# Designing a minibinder against a DNA-binding protein from Alphaproteobacteria

Target sequence: MEISGKLARAARALVEWPRDHVARLAGIDMPMLADFEAGRADPGYDAKARLRLVLEQGGAVFLPEDGEQGAGVRLKFTARDVRAINRMEGEGGPVGSDDV

Starting binder, 94 residues: SRELELALTALIKTNRYLNALRAEAREKGATPEARREIRRVRRRLDRMIRRLSRRHGVPESKLRRFLEAYDEASENLTLTADEPYRRAAAVLQQ

In silico complex, binder last:
């Protein structure tokens, strides 16, 4: 499935990742990702596929358009689960030195 | 189990970030700042692997093979997000 810039922006918001983080993970220049999200540019098929995969790894589930429903995106995990995942990532770091 | 799935997801996210840092350093040169960040994230990944291994009884080597399988599957851009995870999770089932 080929994602739109608007769906990518919505997915990024849902997974709570900053644009520069997503761009780095997907191997896309950050200005290109911003332009794509705004509808001003298209980074190409492979870049969009990498971006989709990155957002799916973060917990986004893309819902394809069908004859009755528009395209969309939802979270794979509950908000509670997302917080648990983020906490588990933090547990790998030094105790008492996190960025809080 | 659900707790295991969430932990594996966290492990995947950290490993993919480390991969991205390494790829950027290869392309643009490994500055001292980049090397420090790579070491920091690698150490975080190692601690996460140890913790997950102790908590769930999965050998660390299997968890590393899980991550390798996920990375390999992720190179196939035709796969859905669930497919790379399912392929990698099969490594844990042997």
């Amino acid at each position: 499935m080929e994602i739109s810039g608007k769906l990518a922006r919505a997915a990024r918001a849902l997974v709570e990742w900053p644009r520069d983080h997503v761009a780095r993970l997907a191997g896309i220049d950050m200005p290109m990702l911003a332009d794509f999200e705004a509808g001003r540019a298209d980074p190409g098929y492979d870049a969009k596929a990498r971006l989709r995969l990155v957002l799916e790894q973060g917990g986004a589930v893309f819902l394809p358009e069908d004859g009755e429903q528009g395209a969309g995106v939802r979270l794979k995990f509950t908000a509670r689960d997302v917080r648990a995942i983020n906490r588990m990532e933090g547990e790998g770091g030094p105790v008492g030195s996190d960025d809080v | 189990s659900r707790e295991l799935e969430l932990a594996l997801t966290a492990l995947i996210k950290t490993n993919r970030y480390l991969n991205a840092l390494r790829a950027e350093a290869r392309e643009k040169g490994a500055t001292p700042e980049a090397r420090r960040e790579i070491r920091r994230v690698r150490r975080r990944l190692d601690r996460m692997i140890r913790r997950l291994s102790r908590r769930h009884g999965v050998p660390e080597s299997k968890l590393r093979r899980f991550l390798e399988a996920y990375d390999e599957a992720s190179e196939n851009l035709t796969l859905t997000a669930d497919e790379p995870y399912r392929r990698a999770a099969a490594v844990l089932q042997q």

Every structure and binding outcome described here was computed, and none was measured.

## The surface around the target's Gln57 and Glu89

The first trial introduced Tyr70Arg into the starting design. This variant will presumably bind far more weakly than its parent, meaning the best design up to that point. Tyr70, in binder helix 3, had rested against the target's Gln57 and hydrogen-bonded to it. With arginine there, the complex could not be modelled reliably. A flexible, charged chain may have been a poor substitute for the ring, and tyrosine stayed.

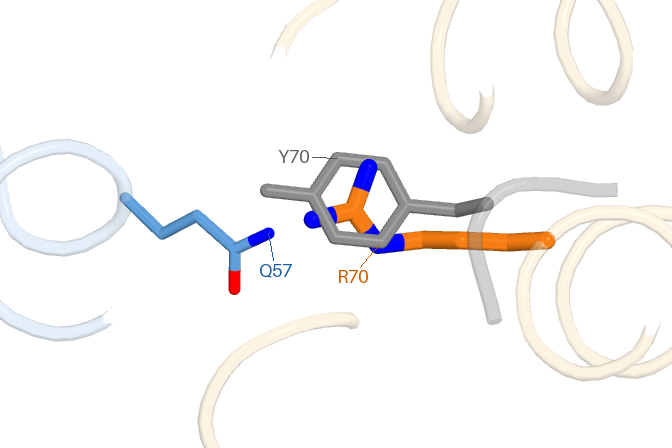
Tyr70Arg beside the target's Gln57, with the old side chain in gray, the new one in orange and target residues in blue. Here and below, any dashes link polar atoms that lie close in one sampled model; the text goes by what most predictions agree on, which may be fewer bonds.

The next trial made Lys13Arg in helix 1, and the binder's predicted hold on the target became much stronger. Lysine had touched the target's Trp17 and Ile85, hydrogen-bonded to Asn86 and formed a salt bridge with Glu89. Arginine lay against Gly58, Ile85 and Glu89 and hydrogen-bonded to the backbone of Gln57 and Gly58. Its branched guanidinium group can reach several acceptors at once, which may have helped here. This variant became the parent.

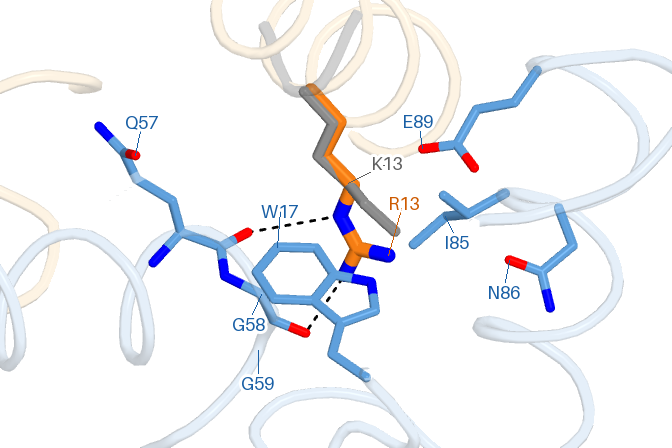
Lys13Arg among the target's Trp17, Gln57, Gly58, Gly59, Ile85, Asn86 and Glu89.

## The alanines of helix 1

With Ala20Arg, predicted affinity decreased sharply. Like alanine, arginine sat against the target's Arg24 and Leu25, and it added a hydrogen bond to the Arg24 backbone. However, the binder's Leu6 and Ala7 lost touch with the target's Met88, and its Tyr17 with His21. A long, positive side chain beside a target arginine may have displaced the helix, so alanine was kept.

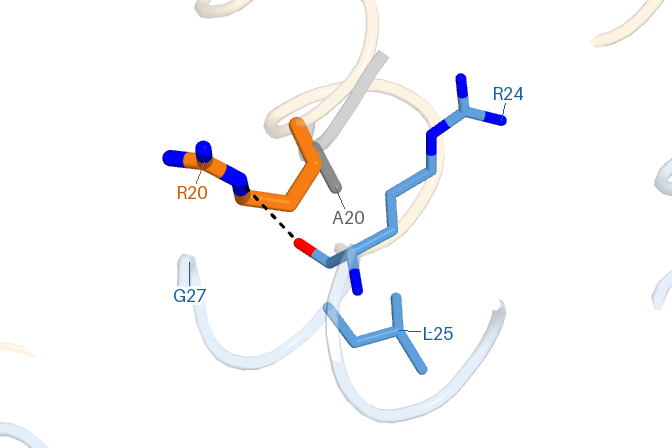
Ala20Arg with the target's Arg24, Leu25 and Gly27.

Ala10Ile was also predicted to be a much weaker binder than the parent. Isoleucine touched the target's Ile85 as well as Met88, which alanine already reached. In exchange, the binder's Thr9 and Arg13 came away from Ile85, and its Met48 from Glu89. The bulkier, branched residue probably propped the surfaces apart, and it was discarded.

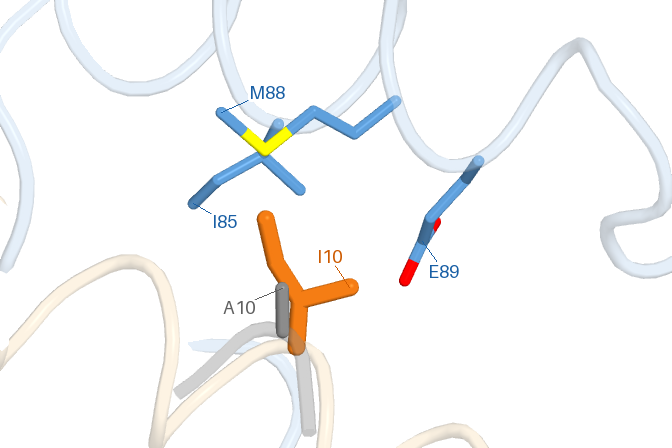
Ala10Ile with the target's Ile85, Met88 and Glu89.

## The helices and the loop at position 77

Engineered into the parent together, Arg2Leu, Ala20Tyr, Tyr70Leu and Ala81Lys greatly loosened predicted binding. In the parent, Arg2 paired with the target's Asp81, Ala20 met Arg24 and Leu25, Tyr70 engaged Gln57, and the backbone of Ala81 hydrogen-bonded to Glu56. The variant yielded no trustworthy arrangement of the two proteins, so no single mutation could be blamed. None was retained.

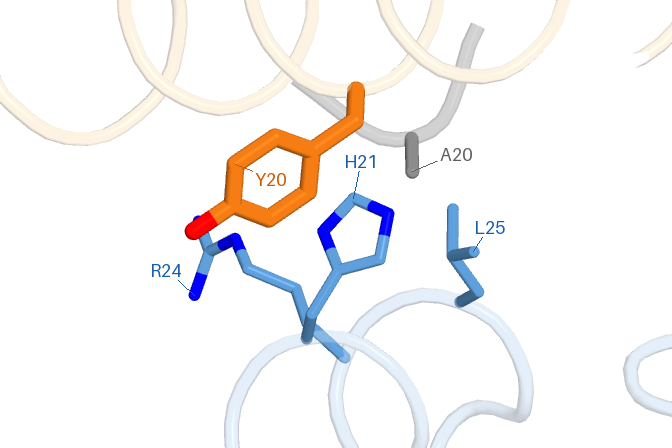
Ala20Tyr with the target's His21, Arg24 and Leu25.

The following trial placed Leu77Asn in the loop after helix 3. This variant was expected to bind far more weakly than the parent. Leucine had nestled against the target's Asp46, Ala49 and Arg50, whereas asparagine found no lasting partner. The binder's Arg13 also lost its bond to the target's Gln57 backbone. The site appeared to need a nonpolar surface that a short amide could not supply, and leucine stayed.

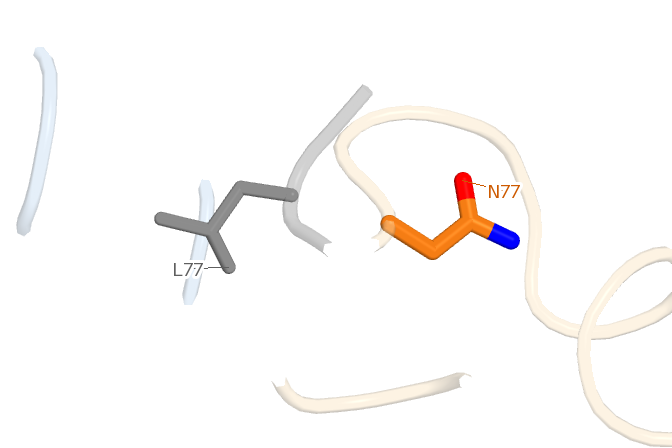
Leu77Asn, with the old binder superimposed on the new pose and no target residue near enough to draw.

## The middle of helix 1

In the Arg13Gln variant, the binder's modelled hold was weaker. Glutamine kept the hydrogen bond to the target's Gln57 backbone and touched Trp17 and Glu89, but it lacked arginine's contacts with Gly58 and Ile85. Its shorter reach, or the loss of positive charge near Glu89, could account for the decline. Arginine remained.

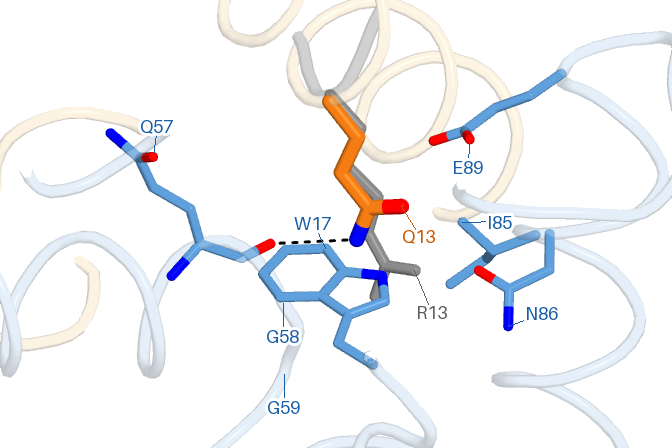
Arg13Gln among the target's Trp17, Gln57, Gly58, Gly59, Ile85, Asn86 and Glu89.

With Arg16Gln, computed affinity was roughly maintained. Both side chains only grazed the target's Leu25 and Gln57. Exchanging one loosely engaged polar residue for another suggested that the charge here contributed little, and the parent was unchanged.

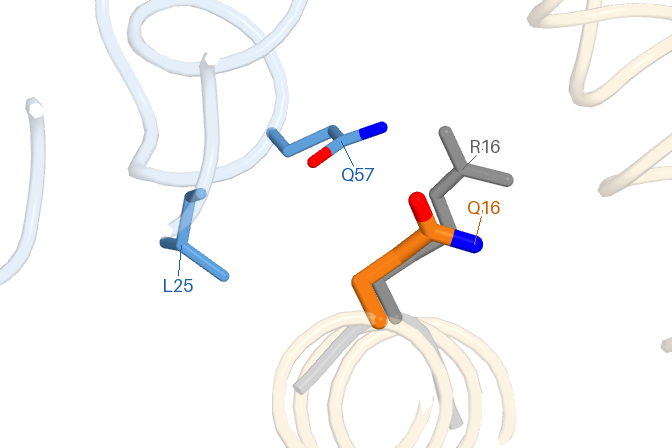
Arg16Gln beside the target's Leu25 and Gln57.

## Helix 2 and the approach to helix 4

The next trial combined Arg44Tyr, Leu77Gln, Thr80Glu and Ala81Tyr, giving a much weaker predicted binder. Where Arg44 had skimmed the target, Tyr44 lay against its Glu89 and Gly92 and hydrogen-bonded to the Met88 backbone. Tyr81 touched the target's Glu56 and Val61 but lost alanine's backbone hydrogen bond to Glu56. Gln77 only brushed leucine's site, and Glu80 lost threonine's faint contacts. The polar residue at 77 was a plausible cause, given Leu77Asn, but was not isolated. The set was dropped.

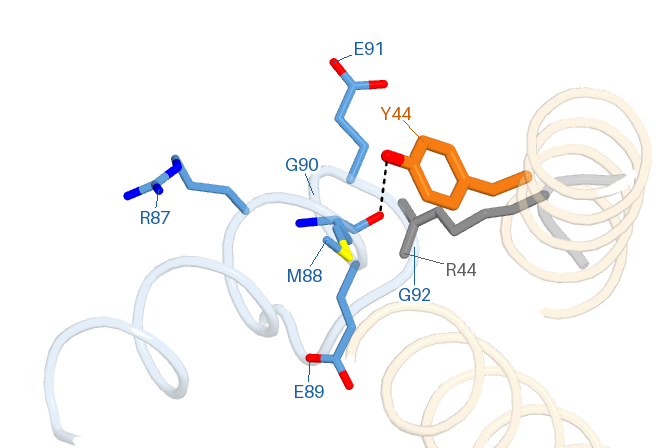
Arg44Tyr beside the target's Arg87, Met88, Glu89, Gly90, Glu91 and Gly92.

## The patches around the target's Leu25 and Met88

Introduced into the parent, Arg16Ile tightened predicted binding. Isoleucine settled against the target's Leu25 and Gln57, which arginine and glutamine had scarcely reached. The binder's Arg13 also gained a salt bridge to the target's Glu89, although that had appeared with Arg16Gln too, without benefit. Closer nonpolar packing was therefore the likelier explanation. This variant became the parent.

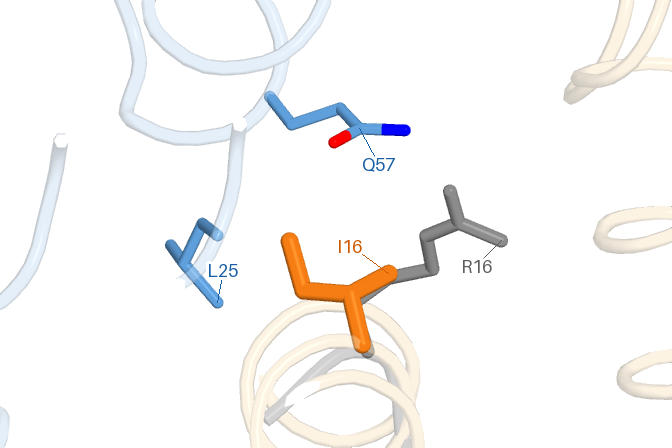
Arg16Ile beside the target's Leu25 and Gln57.

Glu3Leu, Leu52Phe, His56Leu and Pro84Val were then made together, and the variant was expected to bind more strongly than its parent. Leu3, in helix 1, rested on the target's Met88, which glutamate had only skirted. Phe52, in helix 2, reached Met88 and Glu91, where leucine had made no steady contact. Position 56 remained disengaged, while Val84 in helix 4 just brushed the target's Leu53.

Elsewhere, the binder's Glu5 and Arg55 formed salt bridges with the target's Lys76 and Glu91, respectively. Better burial of Met88 may have helped, but the gain belonged to the group, and all four mutations were carried forward.

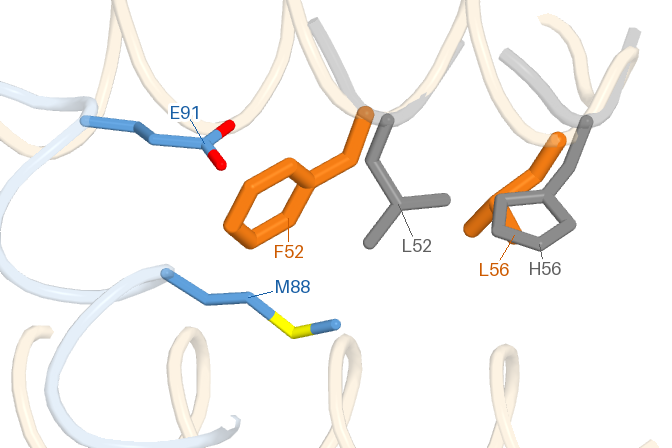
Leu52Phe and His56Leu with the target's Met88 and Glu91.

In the Leu6Val variant, the binder's predicted hold was essentially unchanged. Leucine had spanned the target's Phe77, Asp81, Ile85 and Met88. Valine gave up Phe77 and Asp81, kept the others and added Ala84. This patch of the target seemed to accept either aliphatic shape, and leucine was kept.

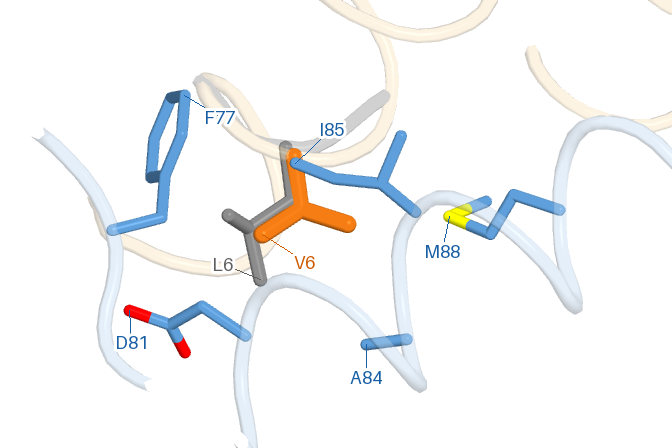
Leu6Val among the target's Phe77, Asp81, Ala84, Ile85 and Met88.

## Position 13 and the loop revisited

With Arg13Lys, which restored the original residue, predicted affinity was about the same. Lysine kept the contact with the target's Trp17 and the salt bridge to Glu89, but lost the backbone hydrogen bonds to Gln57 and Gly58. The contacts did not explain why those bonds were now dispensable after the large gain from Lys13Arg. The intervening mutations may have steadied the interface enough for either basic residue to serve. The parent retained arginine.

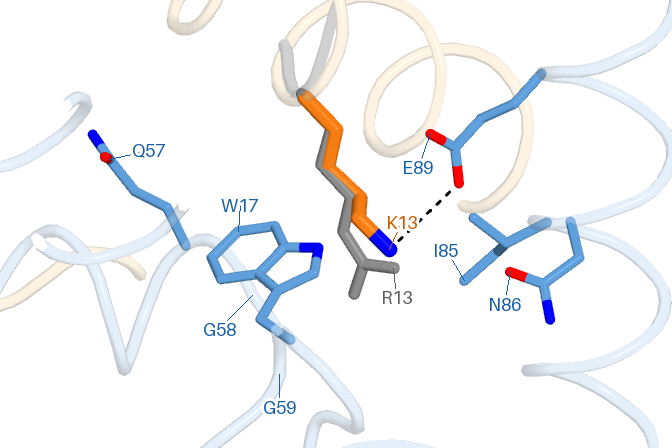
Arg13Lys among the target's Trp17, Gln57, Gly58, Gly59, Ile85, Asn86 and Glu89.

Leu77Phe was modelled as a binder about as effective as the parent. Phenylalanine preserved leucine's contacts with the target's Ala49 and Arg50 and its backbone hydrogen bond to Arg52, while extending to Leu53. Set beside the asparagine result, this suggested that nonpolar bulk mattered more than exact shape. Leucine stayed.

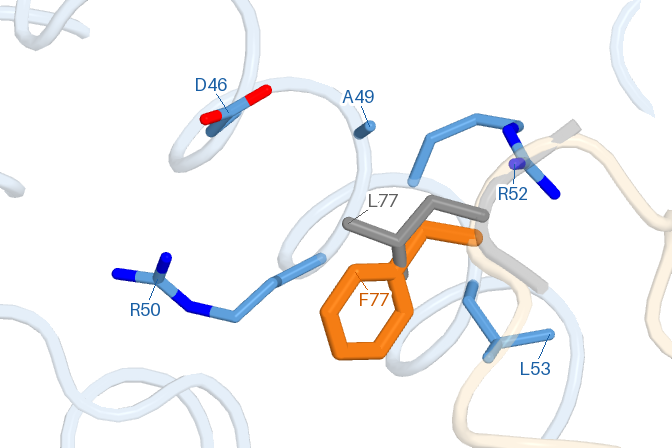
Leu77Phe among the target's Asp46, Ala49, Arg50, Arg52 and Leu53.

## The ends of helices 1 and 2

Engineered into the parent, Glu24Phe largely preserved predicted binding. The salt bridge from the binder's Glu24 to the target's Arg24 disappeared, and phenylalanine made no stable contact in its place. The binder's Tyr17 gained a hydrogen bond to Arg24, which may have compensated, or the ion pair may have been worth little to begin with. Glutamate was kept.

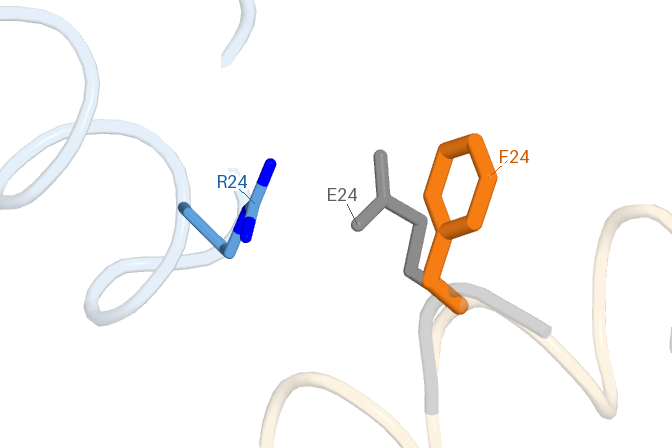
Glu24Phe beside the target's Arg24.

The Phe52Ala variant will presumably bind on a par with the parent. Alanine lost the ring's contacts with the target's Met88 and Glu91, while the binder's Arg55 came to lie against Met88. Phe52 thus appeared dispensable in this background, which argued against crediting it alone for the earlier group's gain. With no advantage to alanine, phenylalanine remained.

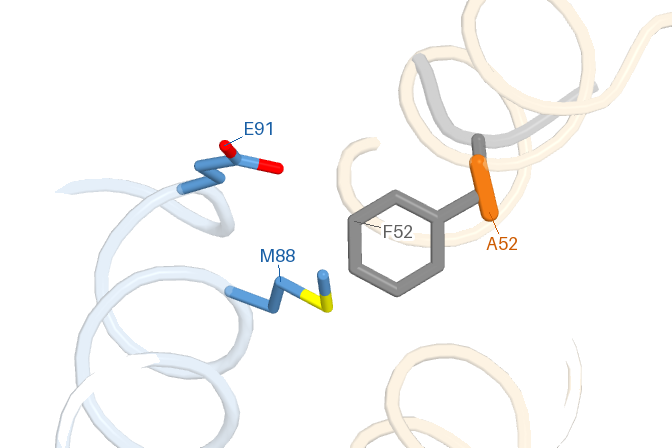
Phe52Ala with the target's Met88 and Glu91.

## Contacts across the binding face

In a variant combining Leu3Phe, Tyr17Trp, Arg44Tyr and Leu77Asp, the binder's computed hold was weaker. Phe3 still touched the target's Met88. Trp17 in the binder kept tyrosine's contact with the target's His21, but exchanged Arg24 and Leu25 for Gly92, Gly93 and Pro94. Tyr44 lost arginine's hydrogen bond to the target's Glu89 backbone, and Asp77 lost leucine's contact with Arg50. Any of these changes could have contributed, and the set was not adopted.

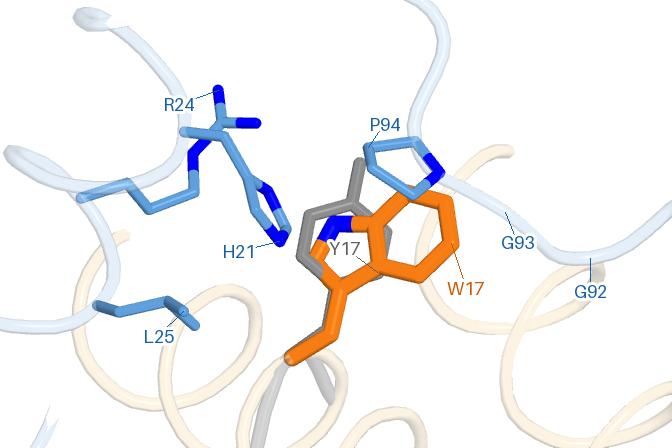
Tyr17Trp with the target's His21, Arg24, Leu25, Gly92, Gly93 and Pro94.

## The resulting design

The best design carried Glu3Leu, Lys13Arg, Arg16Ile, Leu52Phe, His56Leu and Pro84Val. Its interface was modelled with confidence, and it was predicted to bind far more strongly than the starting design.

Final sequence: SRLLELALTALIRTNIYLNALRAEAREKGATPEARREIRRVRRRLDRMIRRFSRRLGVPESKLRRFLEAYDEASENLTLTADEVYRRAAAVLQQ

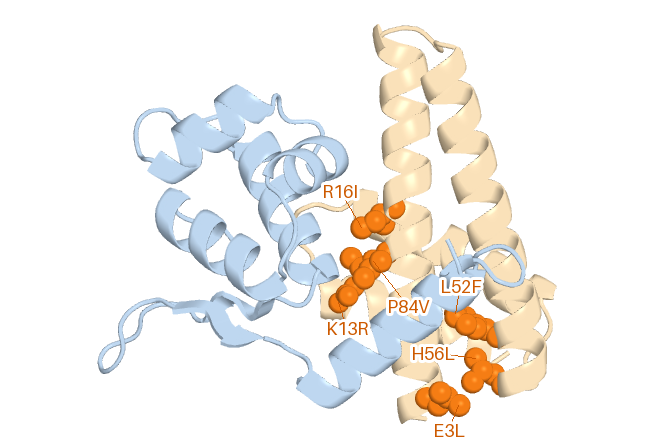
The final complex, with the target in pale blue, the binder in pale orange and side chains that differ from the start as orange spheres.

## What this target wants from a binder

The predictions favored a close-fitting helix 1. Binder position 13 did best with a long, basic side chain near the target's Gln57, Gly58 and Glu89: arginine was the safer choice, although lysine matched it in the improved background. Position 16 preferred nonpolar isoleucine against the target's Leu25 and Gln57, and position 6 accepted leucine or valine against Ile85 and Met88. Positions 10 and 20 favored alanine, probably because larger residues disturbed neighboring contacts.

Beyond that helix, the models favored keeping Tyr70 against the target's Gln57, and leucine or phenylalanine at position 77 against Ala49 and Arg50. Helix 2 lined the target's Glu89 to Gly92 segment with arginines and Met48, though none of these was tested alone. Leu3 arrived only as part of a group, while Glu24 and Phe52 could each be replaced at little predicted cost.

The predictions argued against added bulk at binder positions 10 and 20, glutamine at 13, arginine at 70 and polar residues at 77. A new contact was not enough in itself: several mutations gained one while the neighboring residues lost theirs, and predicted binding fell.